# Mutations in a minibinder against a Streptomyces Activator of Hsp90 ATPase 1 family protein

Target sequence: MDEVSISIAAPPERVWRLVSDVTGMGRFSPECKGGRWVAPASGPALGARFRGRNRRGLIFWTTDCTVVECEEGKVFAFEVAQSKVRWGYRIEPDGDGDGVVLTEWREHFGRPHLLIRAVDASGLVGFRRERLMVEGMRTTLGRIKEVAERG

Starting binder sequence: NTIAITITITNIITNTTKIIELIKQNHAVSKKMEEAEEKGESEEKHEELDREMAELMERLMIAAALLHLSLRRLRRLLSQ

The two are predicted to dock like this:
């Protein structure tokens, strides 16, 4: 399980709208290039499905995702079918003030498909994946902070 | 064993070449997906491109797995 947090001087609803907008995630994530809700879903809701478009190095791929936690202003989390990873964003008050602490986490909830495990064992996808993942999560949070505080 | 080493190296070259070709196809489909979003294409067009990308990723993963196995075999042969 990997977890990173950042303080953001913005209302929780604004931060939640940024993290739950899968179509705009390409603004923040170094790997995610965008997303699309799958009908009948048109936005964040429990059980809603979306497809993500991703890139690492020279390889683009898509992910099939299902929303598993969705409380406006508090939490948005989804599971990726291919990797068996749960990604989430949790928003908590930052003391008595008007800011929040945004936490991004990811955790494995199952074993990935055999082909993904083989690629991981080959080293073709990335060097020191866990360190790169945490750096990517920090970058994502920093970009969310910039946009949330701007407006 | 020179014959086994030669066969293994040939398999490595073949799978590497296949991976390069699949990466080119991967980039082409990714660009089509970007264009489909910009143009506001139908749900059916998006689903078609999603299936095409998924199929390419499966082929790429298989080629990567075969390359990995060939590299392991080469390492074993060279250590004998």
């Amino acid at each position: 399980m990997d977890e990173v947090s950042i303080s953001i001087a913005a209302p929780p609803e604004r931060v939640w709208r940024l993290v739950s907008d899968v179509t705009g995630m390409g603004r923040f994530s170094p790997e995610c290039k965008g997303g699309r809700w799958v009908a009948p879903a048109s936005g964040p809701a429990l059980g809603a499905r979306f497809r993500g478009r991703n890139r690492r190095g020279l390889i683009f791929w898509t992910t099939d995702c299902t929303v598993v936690e969705c409380e406006e202003g508090k939490v948005f989390a989804f599971e990726v079918a291919q990797s068996k990873v749960r990604w989430g964003y949790r928003i908590e008050p930052d003391g008595d003030g008007d800011g929040v602490v945004l936490t991004e986490w990811r955790e494995h909830f199952g074993r990935p498909h055999l082909l993904i495990r083989a690629v991981d064992a080959s080293g073709l996808v990335g060097f020191r994946r866990e360190r790169l993942m945490v750096e990517g999560m920090r970058t994502t949070l920093g970009r969310i902070k910039e946009v949330a505080e701007r407006g | 064993n020179t014959i086994a080493i030669t066969i293994t190296i040939t398999n490595i070259i073949t799978n590497t070449t296949k991976i390069i070709e699949l990466i080119k196809q991967n980039h082409a489909v990714s660009k089509k997906m970007e264009e489909a979003e910009e143009k506001g294409e139908s749900e059916e067009k998006h689903e078609e491109l999603d299936r095409e990308m998924a199929e390419l990723m499966e082929r790429l993963m298989i080629a990567a797995a075969l390359l990995h196995l060939s590299l392991r075999r080469l390492r074993r042969l060279l250590s004998q």

The target is a Streptomyces protein of the Activator of Hsp90 ATPase 1 family, or possibly one domain of it. The site combines a basic strand surface (Arg36, Arg51, Arg53), a hydrophobic strand segment (Ile59, Phe60, Trp61) and a nonpolar helical patch (Leu115, Ile116, Val119). The 80-residue binder meets it with two helices.

All structures and outcomes here come from computation, and none has been checked by experiment. Each round mutates the reference, the best binder so far, which is initially the starting design.

## Round 1: aspartate in place of Asn26, phenylalanine in place of Leu60

On binder helix 1, Asn26 lies against target Phe60 and hydrogen-bonds to its backbone. Leu60, on helix 2, touches target Ile59. The double mutant ranks worse and is dropped. It has no reliable modelled pose, so contacts cannot show which mutation is responsible.

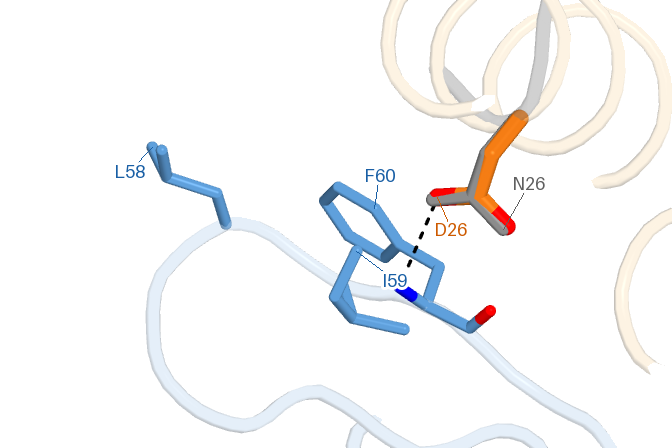
Aspartate (orange) in place of Asn26 (gray), with target Leu58, Ile59 and Phe60 in blue. These views use one predicted model apiece and draw its polar contacts as dashes; the discussion ignores those that don't recur across predictions.

## Round 2: aspartate in place of Glu37, tyrosine in place of Leu60

Binder Glu37, on helix 1, rests against target Arg53 in a salt bridge, while Leu60 meets target Ile59. Predicted affinity is essentially unchanged, and the reference stays. Aspartate keeps the salt bridge and tyrosine the Ile59 contact, which probably explains the tolerance.

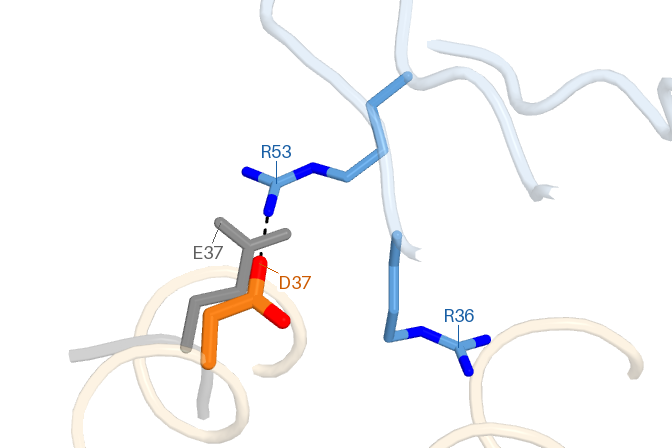
Aspartate in place of Glu37, with target Arg36 and Arg53.

## Round 3: leucine in place of Met61

From binder helix 2, Met61 reaches target Leu115, Ile116 and Val119. The mutation is computed to be neutral and is not kept. Leucine loses Ile116 but retains the other two, apparently enough nonpolar cover for this patch.

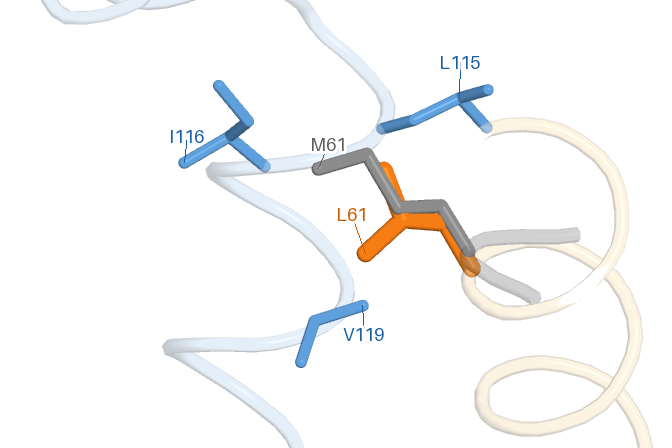
Leucine in place of Met61, with target Leu115, Ile116 and Val119.

## Round 4: phenylalanine in place of His68

Further along helix 2, binder His68 touches target Ala121 and Ser122. The variant ranks level with the reference, which stands. Phenylalanine touches only Ser122, suggesting that histidine's polar atoms add little here.

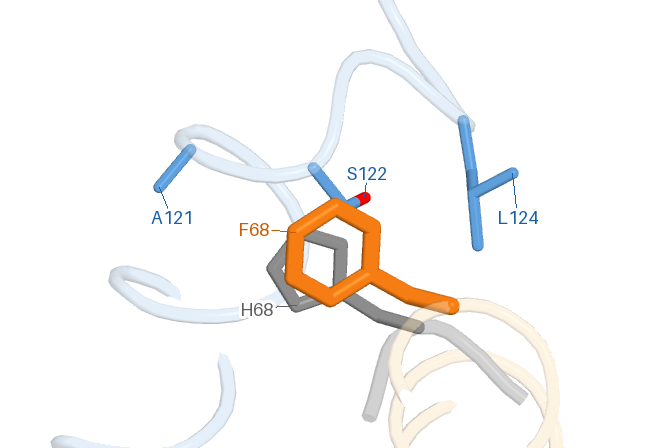
Phenylalanine in place of His68, with target Ala121, Ser122 and Leu124.

## Round 5: serine in place of Asn26, glutamate in place of Asp50

Binder Asn26 bonds to the backbone of target Phe60, and Asp50, on helix 2, forms salt bridges with target Arg36 and Arg51. Predicted affinity is lower, and the pair is discarded. No dependable pose emerges. Both setbacks so far replace Asn26, hinting that its amide matters, although the longer glutamate could also fit poorly between the arginines.

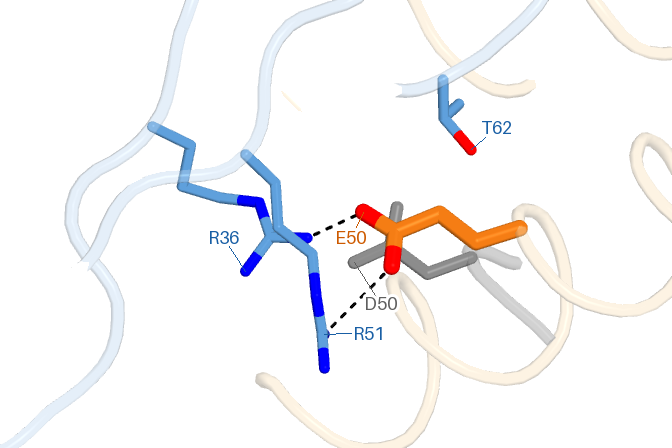
Glutamate in place of Asp50, with target Arg36, Arg51 and Thr62.

## Round 6: aspartate in place of Glu34

Binder Glu34, on helix 1, only grazes target Arg53. The mutation is computed to be favorable and enters the reference. Aspartate forms salt bridges with target Lys33 and Arg53, and binder Ser30 gains backbone and side-chain hydrogen bonds to Arg53. The charge is the same, so the shorter side chain probably positions it better.

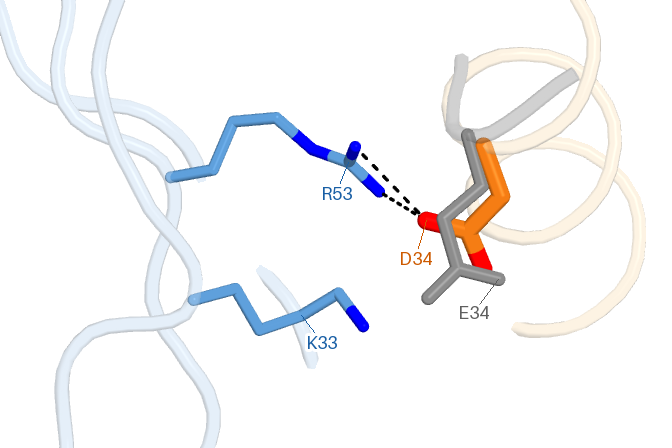
Aspartate in place of Glu34, with target Lys33 and Arg53.

## Round 7: phenylalanine in place of Leu60

Binder Leu60 now contacts target Ile59 and Leu124. The ranking hardly moves, so leucine stays. The ring keeps Ile59 and trades Leu124 for target Val125, seemingly an even hydrophobic exchange. This tolerance points to the Asn26 mutation as the likelier problem in round 1.

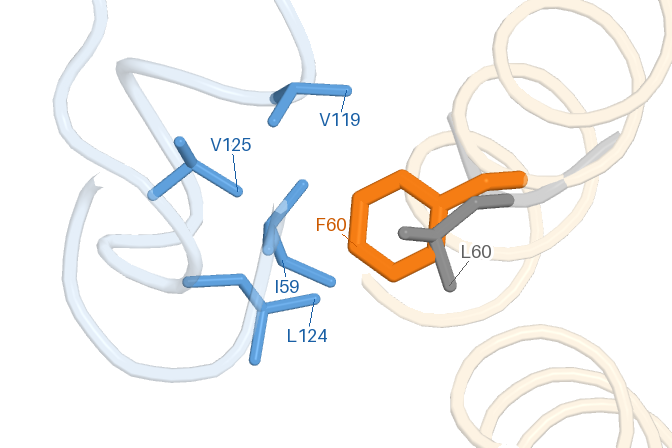
Phenylalanine in place of Leu60, with target Ile59, Val119, Leu124 and Val125.

## Round 8: valine in place of both Met57 and Ala65

On binder helix 2, Met57 lies against target Ile59 and Trp61, while Ala65 scarcely reaches target Ala118. Predicted affinity is higher, and both mutations carry forward. Val57 retains only Trp61, whereas Val65 meets target Ala118 and Val119. Fuller coverage of the nonpolar helix is a plausible cause, but neither mutation is tested alone.

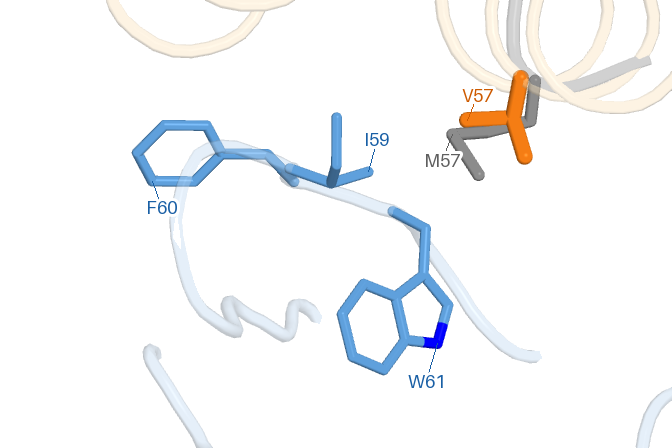
Valine in place of Met57, with target Ile59, Phe60 and Trp61.

## Round 9: arginine in place of His46

Binder His46, on helix 2, leans on target Arg36. The variant ranks about the same and is set aside. Arginine keeps the contact but brings two positive charges together. Nearby binder acids may offset the repulsion.

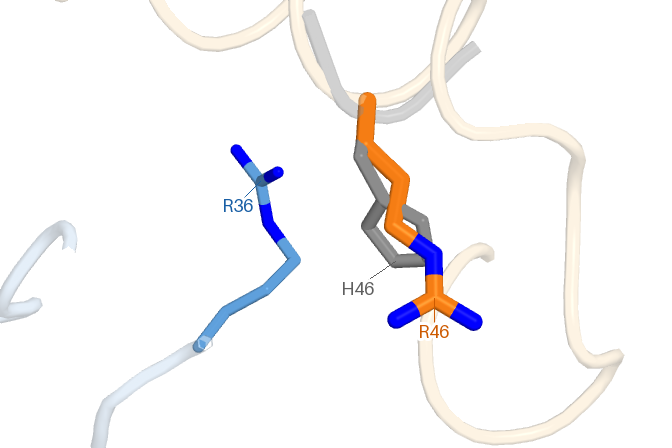
Arginine in place of His46, with target Arg36.

## Round 10: alanine in place of Lys39, arginine in place of His46

Binder Lys39, on helix 1, has no consistent target partner, and His46 touches target Arg36. The pair is computed to be neutral, leaving the reference unchanged. Alanine likewise finds no partner, arginine again sits beside Arg36, and binder Met33 loses contact with target Thr62, all without evident net cost.

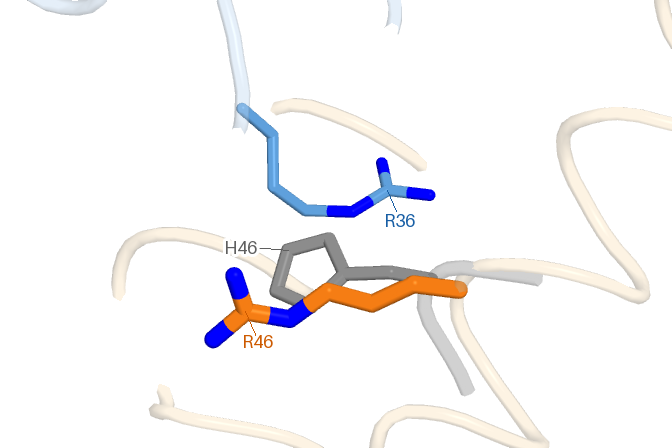
Arginine in place of His46, beside target Arg36.

## Round 11: tyrosine in place of His27, alanine in place of Ser30

On binder helix 1, His27 touches target Leu58 and Phe60 and hydrogen-bonds to the Leu58 backbone. Ser30 bonds to target Arg53 and also touches Phe60. Predicted affinity holds steady, and neither mutation is kept. Both new residues meet Phe60, and the backbone bond to Arg53 survives. The lost side-chain hydrogen bonds therefore appear dispensable.

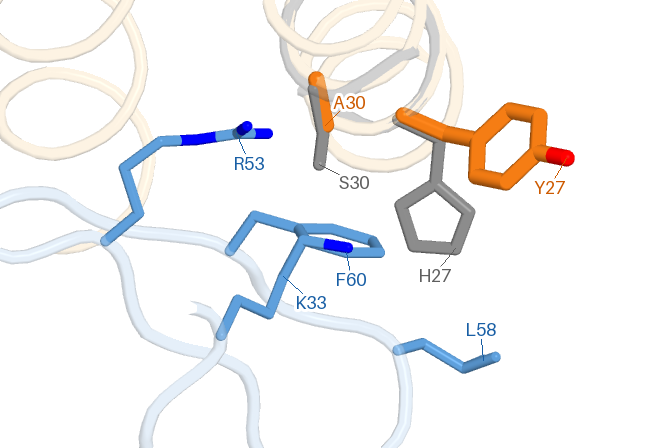
Alanine in place of Ser30 and tyrosine in place of His27, with target Lys33, Arg53, Leu58 and Phe60.

## Round 12: tryptophan in place of Ser30, isoleucine in place of Met33, tyrosine in place of Met53

Binder Ser30 adjoins target Arg53 and Phe60, and Met33, a turn away, touches target Arg53 and Thr62. From helix 2, Met53 covers target Phe60, Trp61 and Thr62. This variant ranks far worse and is rejected. Its placement on the target is uncertain. Two large rings may overcrowd the strand surface, though the three effects cannot be separated.

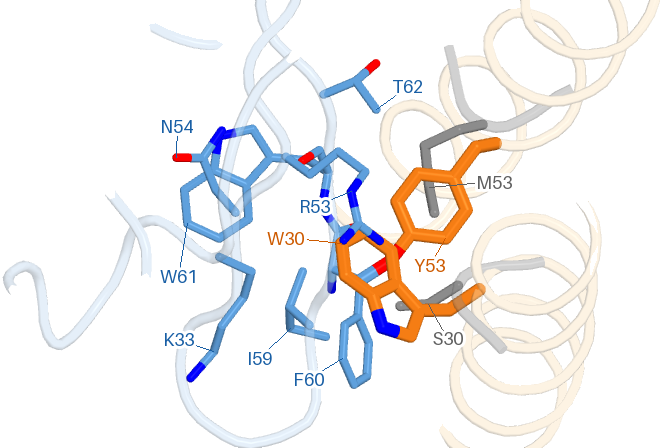
Tyrosine in place of Met53 and tryptophan in place of Ser30, with target Lys33, Arg53, Asn54, Ile59, Phe60, Trp61 and Thr62.

## Round 13: tyrosine in place of Glu58, tryptophan in place of Met61, arginine in place of His68

Along binder helix 2, Glu58 brushes target Leu115, Met61 covers target Leu115, Ile116 and Val119, and His68 meets target Ser122. The combination is computed to be unfavorable and is dropped. Tyrosine settles against Leu115, tryptophan keeps methionine's partners, and arginine adds a hydrogen bond to the Ser122 backbone. However, binder Ile62 loses Leu115. The added bulk may disturb neighboring packing, but the contacts do not clearly explain the result.

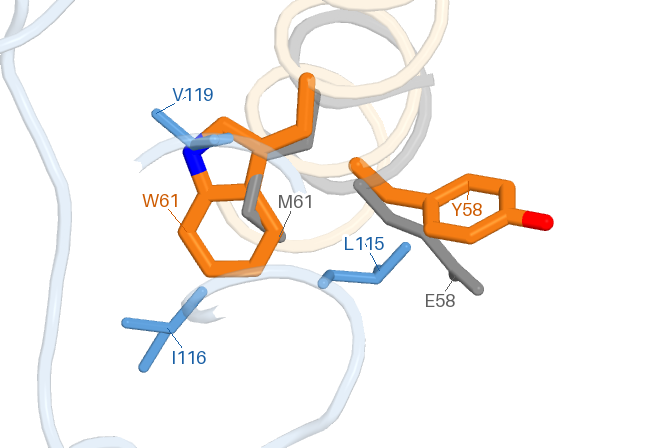
Tryptophan in place of Met61 and tyrosine in place of Glu58, with target Leu115, Ile116 and Val119.

## Round 14: glutamine in place of Met33, valine in place of Leu56, phenylalanine in place of Ala64

Binder Met33 touches target Arg53 and Thr62. On helix 2, Leu56 has no lasting target contact, and Ala64 just reaches target Leu124. The variant ranks better and becomes the reference. Glutamine stays against Arg53 and hydrogen-bonds to Thr62, phenylalanine meets target Val125, and valine finds no partner. Binder Glu47 also gains a salt bridge with target Arg51. Both polar pairing and added hydrophobic contact may contribute, and no mutation can take sole credit.

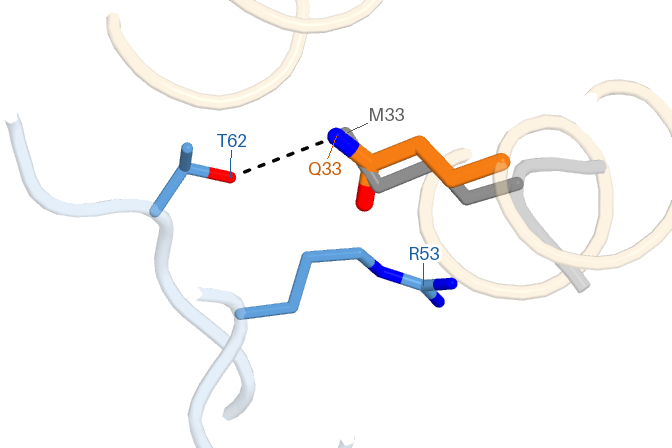
Glutamine in place of Met33, with target Arg53 and Thr62.

## Round 15: tyrosine in place of His27

Binder His27 bonds to the backbone of target Leu58 and rests on target Phe60. With predicted affinity about equal, histidine stays. Tyrosine gives up the bond but keeps Phe60, suggesting that ring packing suffices.

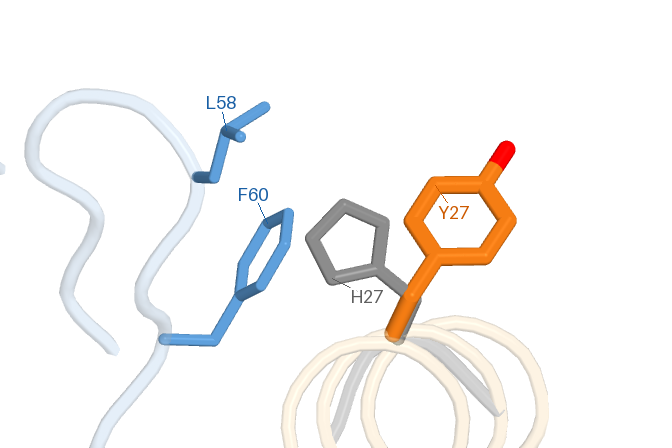
Tyrosine in place of His27, with target Leu58 and Phe60.

## Round 16: phenylalanine in place of His27, isoleucine in place of Leu69

Binder His27 again starts with target Leu58 and Phe60 as partners, while Leu69, on helix 2, has no regular partner. The pair ranks alongside the reference and is not adopted. Phenylalanine keeps only Phe60, and isoleucine adds no contact, supporting the inference that position 27 needs no hydrogen bond.

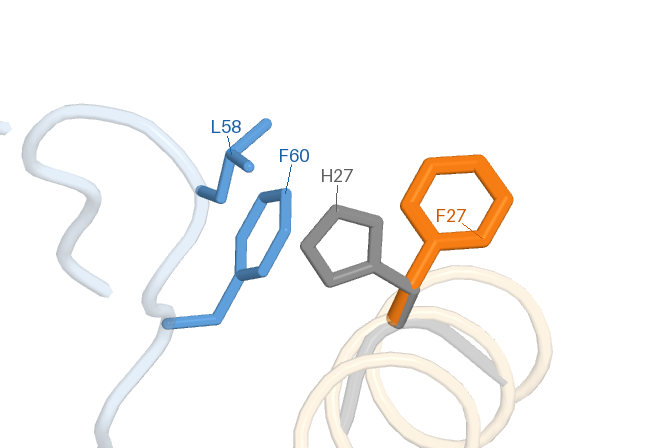
Phenylalanine in place of His27, with target Leu58 and Phe60.

## The final design

The best design comes from round 14. It carries Gln33, Asp34, Val56, Val57, Phe64 and Val65, ranks far better than the start and has a confidently predicted interface.

Final binder sequence: NTIAITITITNIITNTTKIIELIKQNHAVSKKQDEAEEKGESEEKHEELDREMAEVVERLMIAFVLLHLSLRRLRRLLSQ

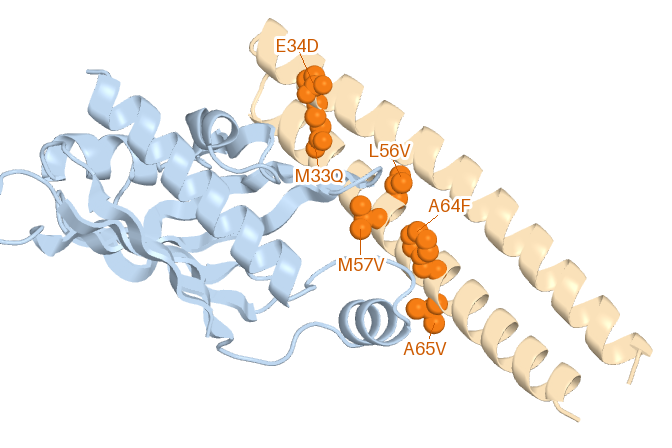
The final complex, with the target pale blue, the binder pale orange and side chains that differ from the start as orange spheres.

## What the predictions favor

Opposite target Lys33, Arg36, Arg51 and Arg53, the predictions favor acidic binder residues: Asp34, Glu43, Glu47 and Asp50. Length matters at position 34, where aspartate gives the only gain traced to a single mutation.

Along target Ile59 to Thr62, they favor amides at binder positions 26 and 33, a small residue at 30, and nonpolar side chains at 23, 53 and 57. Positions 27 and 60 accept several rings without benefit. Toward target Leu115 to Val125, the preferred binder face is hydrophobic, with methionine or leucine at 61, plus Ile62, Phe64, Val65 and Leu67.

The mutations to avoid, each implicated only in combination, are replacing Asn26, lengthening Asp50, and placing bulky aromatics at binder positions 30 and 53 or 58 and 61.